Scientist: The target is an anti-sigma factor antagonist from Streptomyces.

Its sequence is: MDTGRRRPGRKREDDVNDPHEGHARADEATPRNTRLSICPLTDRAGVEVAGEICLPTHEAWEQALERVAQRQHGAYYFELSALTFIDMAGATALAMTAQGLHGGQRFVLECPPPALRRLLELFWPDLSVIEVAAS

The starting nanobody is: QVQLQESGGGLVQAGGSLRLSCAASGTTLSTINMGWYRQAPGKQREWVAGILDTGRTGYADFVKGRFTISRDNAKNTVFLQMNSLKPEDTAVYYCNRLDLSPDGGGDPWGKGTQVTVSS

The two are predicted to dock like this:
């Protein structure tokens, strides 16, 4: 069988018995890539983002951004302390999504990786709908 | 391997203009993010301007409104148009692949091109 390019980078692999791990069977299979996890926050409107935003995970990231932009009013929180990598395209997608926000929507970034903060400072210095919370 | 060559520097009077060029071989500049950096004597190298593969540009505050970065894909060249030059713009200017890490630059640094602005 072809070898899926899967590198699950979860920190508690031995402790997790989740049914969505990408341990594919034998025939064809496109095992789910678990390099990126996006889960709703429990105490405010937003998501926790964990893992890597890179070419294999761009589609999942962009779909999450589209869902947020369509449905949110007011502040939407991105908790990013477990986001270990974001490439230029992933950071650009967040910035471009924020440019399209409507009617008082805004993004609040908690613990953004330095690369994301730097991209926003350099290329979107006037994008006031994104704010960085005190980290 | 990737080779970047800076040119266009020189001696110019304050208020003058220069256009720097960054020619590349071994890569296609339209598909990568590029930046201009500068280093004055005794100072750390600092980012000046950048252009993303999407065409979006960004500038350091100390050059905003005076410098313009652009790319000519047919010539595989990135430019820095420098207007209203000040003595504090005196430095060696370098181009490199833009990297969001604190150290900047994804390729070995070239020799750069000297810009000297006299008062």

Colleague: None of these binders has been made or tested, so all structures and binding effects are predictions.

Scientist: Numbering sequentially along each chain, what does N33S+G105K do to the nanobody?

Colleague: It is predicted to strengthen binding, and this design becomes the parent sequence. In CDR1, Ser33 rests against the target's Met88, as the asparagine does. Position 105, in CDR3, makes no lasting contact as glycine or lysine. The binder shifts, bringing its Pro102 against the target's Pro114. That repositioning may help, but neither mutation can be credited alone.

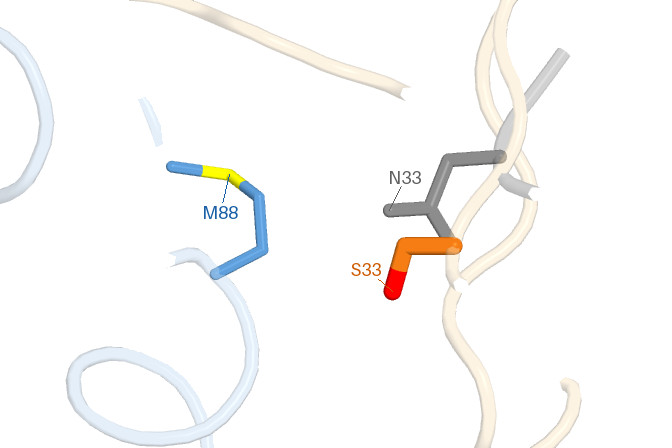
N33S beside the target's Met88, with the old side chain in gray, the new one in orange and target residues in blue. Only one of the repeated predictions is pictured each time, with dashes for its possible hydrogen bonds; some don't hold up in repeat predictions, and the text doesn't count them.

Scientist: What about T57M+P102V?

Colleague: That design underperforms in silico, so the parent sequence stays. In CDR2, threonine and methionine at 57 both just graze the target's Phe123. In CDR3, Val102 loses the proline's contact with the target's Pro114 and finds no steady replacement. The binder also moves, separating its Trp47 from the target's Phe123 and its Leu98 from the target's Met88. The lost hydrophobic packing is a plausible cause.

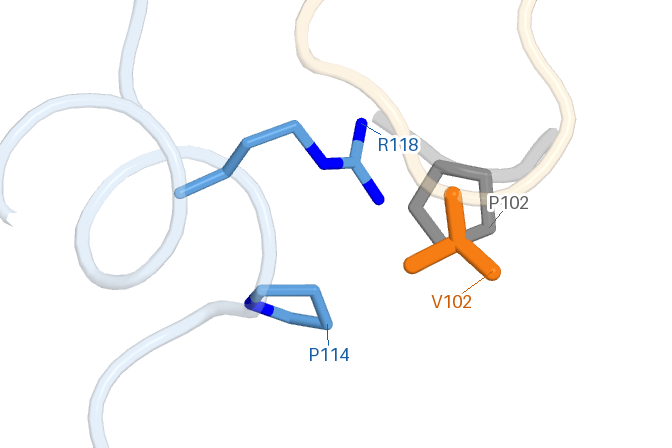
P102V with the target's Pro114 and Arg118.

Scientist: And P102F?

Colleague: It is expected to enhance affinity and is carried forward. Where proline meets the target's Pro114, phenylalanine lies against its Arg118, Leu122 and Phe123. An aromatic ring probably suits this patch by covering two hydrophobic side chains and the nonpolar stem of the arginine. As the pose adjusts, the binder's Leu52 reaches the target's Met88, and the binder's Leu100 trades the target's Arg118 for Ile86 and Asp87.

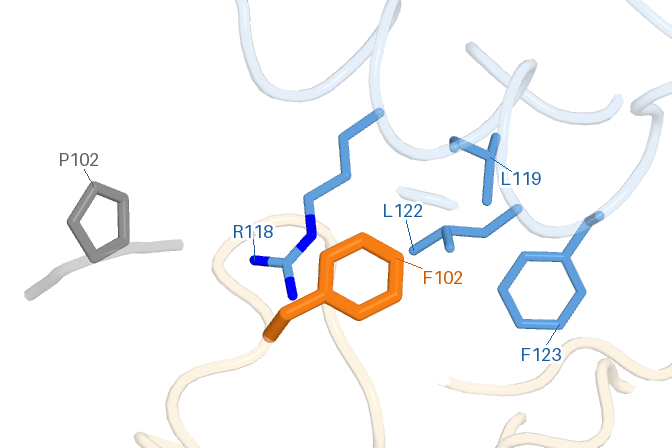
P102F with the target's Arg118, Leu119, Leu122 and Phe123, the old binder overlaid on the new pose.

Scientist: How does S33L+T54N+L100W fare?

Colleague: It is predicted to weaken binding greatly and is dropped. In CDR3, Leu100 fits among the target's Ile86, Asp87, Met88, Ala115 and Leu119, whereas tryptophan keeps only Met88 and Ala115. The binder's Leu33 packs more closely than serine against the target's Met88, but the pose changes and the binder's Leu52 loses that methionine. In CDR2, Thr54 skims the target's Thr92 and Met96, and asparagine skims only Thr92. Tryptophan may be too bulky for its site, though the other mutations could contribute.

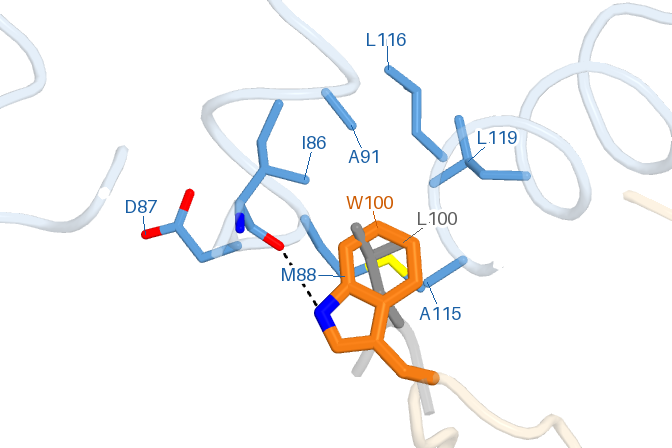
L100W amid target residues including Ile86, Asp87, Met88, Ala115 and Leu119.

Scientist: What happens with S33H+G58I?

Colleague: The pair underperforms badly in silico and is set aside. In the parent sequence, Ser33 lightly touches the target's Met88, and Gly58 in CDR2 brushes the target's Leu122 and Phe123. The variant has no reliable bound arrangement, so its contacts are unknown. Both mutations add bulk close to the target, which suggests crowding.

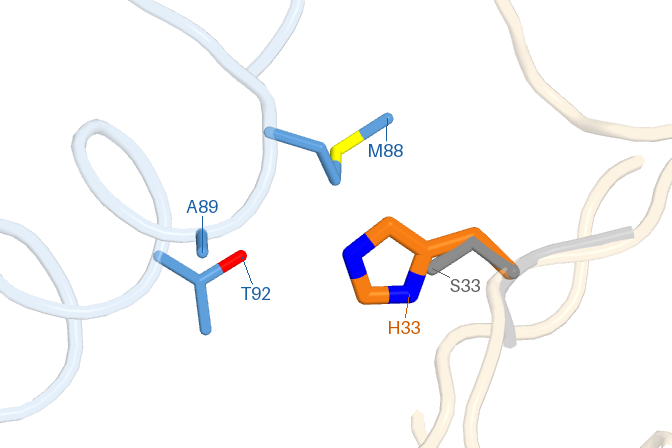
S33H overlaid on the earlier pose, with the target's Met88, Ala89 and Thr92.

Scientist: And G58L by itself?

Colleague: This is predicted to be very harmful, so glycine stays. Again the binder cannot be placed with confidence, but here a single mutation is responsible. Leucine might seem a natural partner for the target's Leu122 and Phe123, yet both designs with a large side chain at 58 fare poorly. There may be no room for one, or the binder's backbone may need glycine's flexibility.

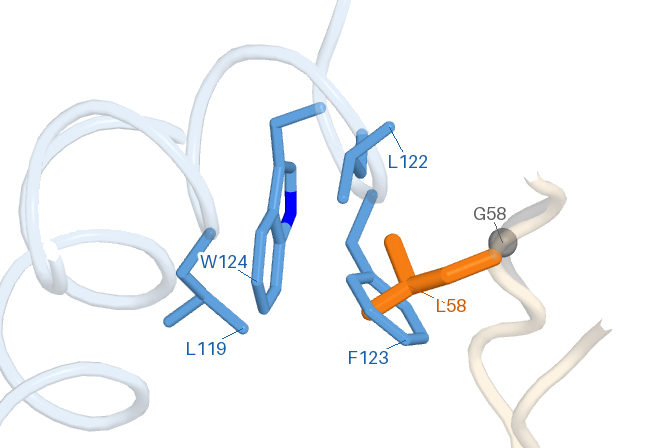
G58L overlaid on the earlier pose, with the target's Leu119, Leu122, Phe123 and Trp124.

Scientist: What does T54V do?

Colleague: It outperforms the parent sequence in silico and is kept. Threonine's glancing contacts with the target's Thr92 and Met96 become real packing with valine. The two side chains have nearly the same shape, with a methyl replacing a hydroxyl, so the gain likely comes from offering a nonpolar surface to the target's methionine and the methyl group of its threonine.

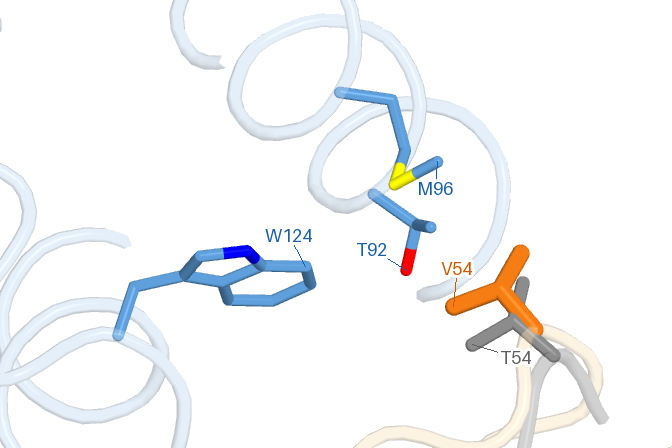
T54V with the target's Thr92, Met96 and Trp124.

Scientist: How about R56N, also in CDR2?

Colleague: It is predicted to be harmless, with no clear gain, so the parent sequence is unchanged. Arginine hydrogen-bonds to the target's Gln99 and to the backbone of its Phe123, while lying against its Phe123 and Trp124. Asparagine keeps all of this except the Gln99 bond, and the binder's Val54 picks up the target's Trp124. The Gln99 bond and the positive charge therefore seem dispensable.

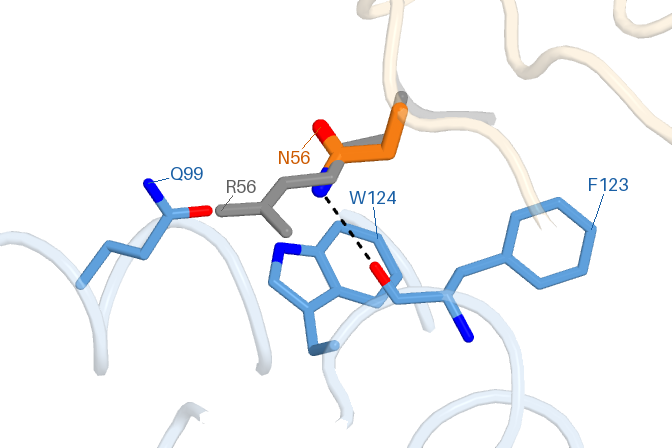
R56N with the target's Gln99, Phe123 and Trp124.

Scientist: And Y59R?

Colleague: Expected affinity is about the same, and the mutation is not adopted. Either residue at this CDR2 position only brushes the target's Leu122, which may be why such a big change in chemistry matters so little.

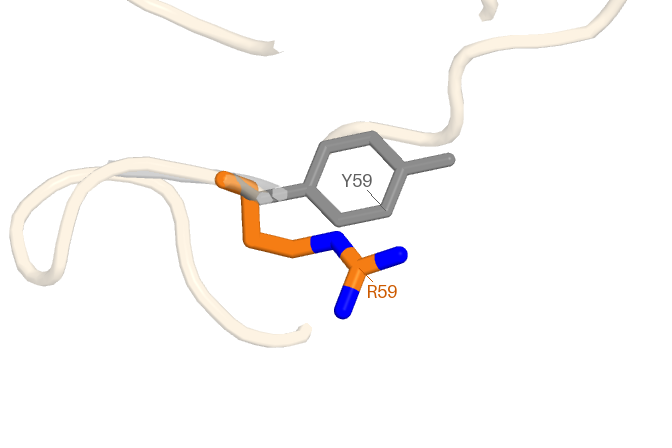
Y59R, with no target residue near enough to be drawn.

Scientist: What is the effect of S101T?

Colleague: It performs on a par with the parent sequence in silico, so serine remains. Although its CDR3 neighbors on both sides pack against the target, position 101 makes only marginal contact with the target's Arg118, with or without the extra methyl.

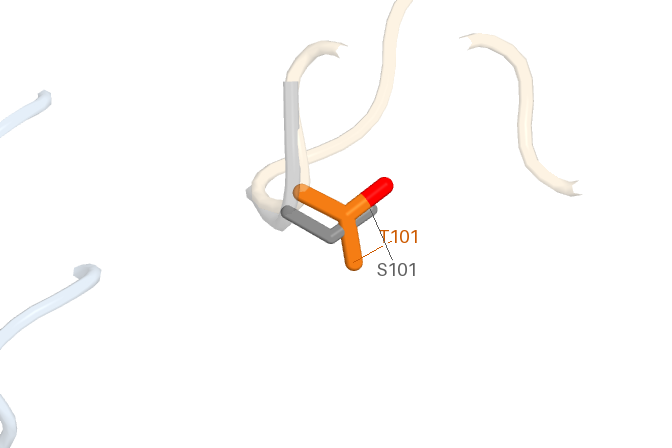
S101T, with no target residue within drawing range.

Scientist: What about L52F?

Colleague: It is expected to reduce affinity sharply and is rejected. Leu52, in CDR2, sits against the target's Met88, Phe123 and Trp124. With phenylalanine the binder moves, and the ring meets the target's Ala89, Ala93 and Met96 instead. The binder's Val54 loses the target's Thr92 and Met96, and the binder's Arg56 loses its backbone hydrogen bond to the target's Phe123. The ring appears too large for the original site, displacing its neighbors as it settles elsewhere.

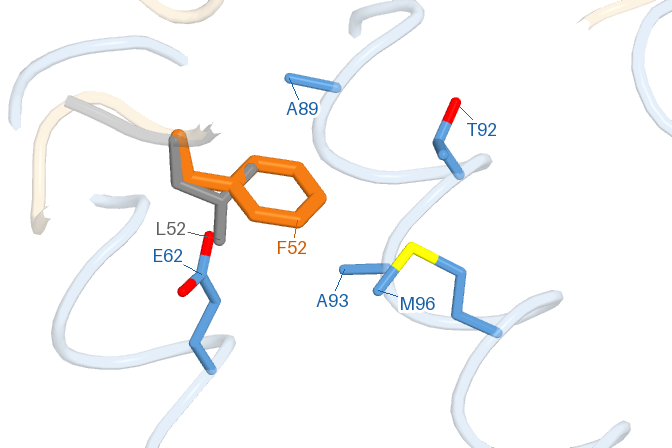
L52F with the target's Ala89, Thr92, Ala93 and Met96, the old binder overlaid on the new pose.

Scientist: How does L98K+L100Y do?

Colleague: Binding is predicted to weaken severely, and both leucines stay. In the parent sequence, Leu98 of CDR3 contacts the target's Met88 and Phe123, while Leu100 occupies the site around the target's Ile86, Met88 and Leu119. No trustworthy pose emerges for the variant. Burying lysine's charge against nonpolar residues could be costly, and tyrosine could be oversized, but the two effects cannot be separated.

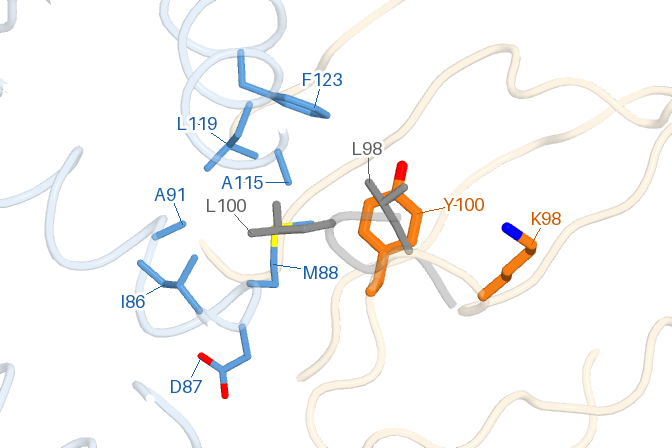
L98K+L100Y overlaid on the earlier pose, with target residues including Ile86, Met88, Leu119 and Phe123.

Scientist: And G50V+R56M?

Colleague: This design is predicted to be very harmful to binding and goes no further. Gly50, in CDR2, just reaches the target's Phe123, whose backbone hydrogen-bonds with the binder's Arg56. The variant's placement is too uncertain to read contacts from. A methionine side chain cannot donate a hydrogen bond as arginine and asparagine can, and valine may crowd the target's ring. Either could be at fault.

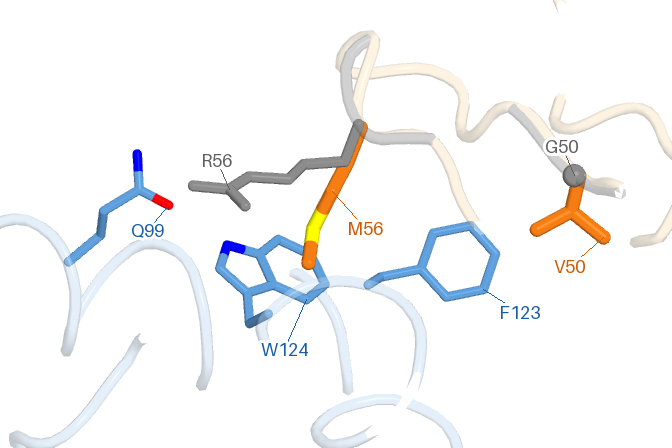
G50V+R56M overlaid on the earlier pose, with the target's Gln99, Phe123 and Trp124.

Scientist: What does L100F do alone?

Colleague: It underperforms by a wide margin in silico, so leucine is retained. Phenylalanine keeps the target's Asp87, Met88, Ala115 and Leu119, and exchanges Ile86 for Ala91. The binder's framework residue Trp47 also loses the target's Phe123. These modest changes do not fully explain so large a drop. Still, every design with an aromatic residue at 100 fares far worse, suggesting that leucine's size and shape matter.

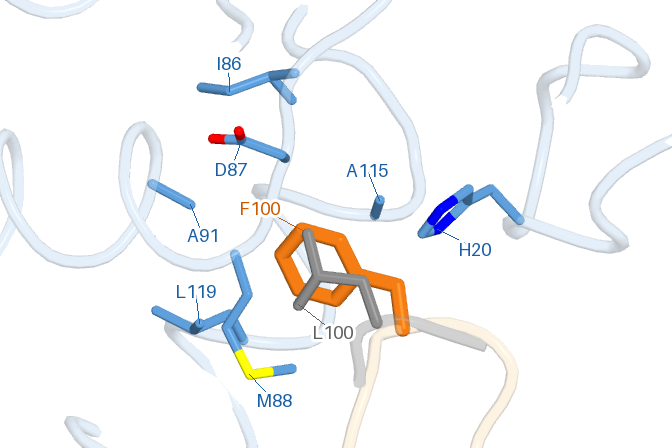
L100F with target residues including Ile86, Met88, Ala91 and Leu119, the old binder overlaid on the new pose.

Scientist: How about L52V+R56N+D103E?

Colleague: The combination is predicted to be helpful and becomes the parent sequence. The binder's Val52 keeps the target's Phe123 and Trp124 but swaps Met88 for Thr92, while the binder's Ser33 now packs against that methionine. The binder's Asn56 again gives up the target's Gln99 and preserves the backbone hydrogen bond and aromatic packing. In CDR3, neither aspartate nor glutamate at 103 makes steady contact. Since R56N alone is neutral, a better fit of the smaller valine is plausible, but no design isolates it.

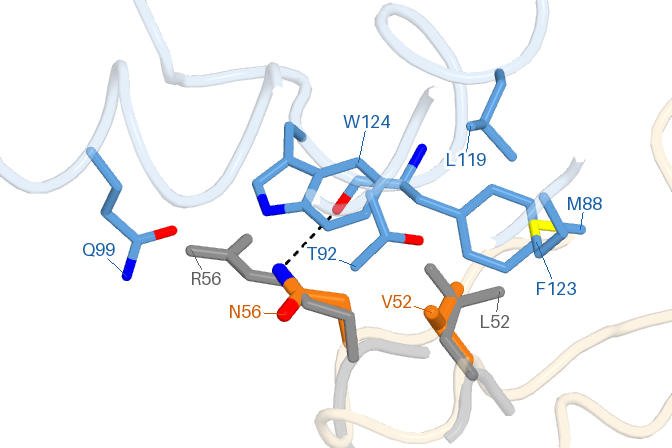
L52V+R56N with the target's Met88, Thr92, Gln99, Leu119, Phe123 and Trp124.

Scientist: And V54P+F102V?

Colleague: It is expected to reduce affinity substantially and is discarded. The binder's Phe102 covers the target's Arg118, Leu119, Leu122 and Phe123, whereas valine once more has no steady partner, probably for lack of reach. Proline at 54 keeps the target's Met96 but loses Thr92. The pose also shifts, taking the binder's Ser33 off the target's Met88. Both mutations remove packing, so both may contribute.

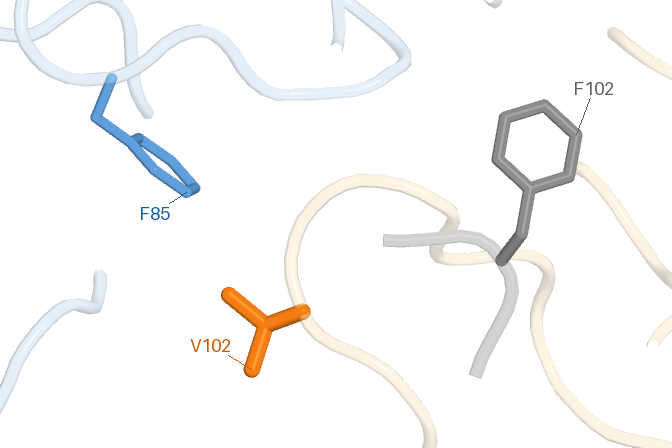
F102V with the target's Phe85, the old binder overlaid on the new pose.

Scientist: Which design comes out best overall?

Colleague: The one carrying N33S+L52V+T54V+R56N+P102F+D103E+G105K. It far outperforms the starting nanobody in silico, and its interface is predicted with confidence.

Its sequence is: QVQLQESGGGLVQAGGSLRLSCAASGTTLSTISMGWYRQAPGKQREWVAGIVDVGNTGYADFVKGRFTISRDNAKNTVFLQMNSLKPEDTAVYYCNRLDLSFEGKGDPWGKGTQVTVSS

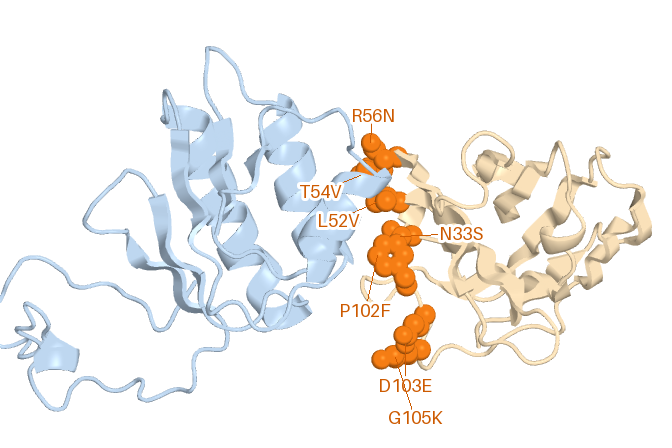
The whole final complex, with the target in pale blue, the binder in pale orange and side chains that differ from the start as orange spheres.

Scientist: So what does this target want from a binder?

Colleague: The predictions favor closely fitted hydrophobic side chains over the target's mostly helical patch of Met88, Thr92, Met96, Leu119, Leu122, Phe123 and Trp124. In the binder's CDR3, that means leucines at 98 and 100 and a phenylalanine at 102. In CDR2, it means compact nonpolar residues such as valine at 52 and 54, plus a hydrogen-bond donor at 56, asparagine or arginine, for the backbone of the target's Phe123. The binder's Trp47 and a small Ser33 complete the interface.

The predictions disfavor aromatic rings at binder positions 52 and 100, and bulk at 58. Less certainly, because these mutations come with others, they disfavor large residues at 33, valine at 50 or 102, proline or asparagine at 54, methionine at 56 and a charge at 98. Size seems to need matching site by site: the same phenylalanine that is predicted to help at 102 is predicted to do great harm at 52 and 100.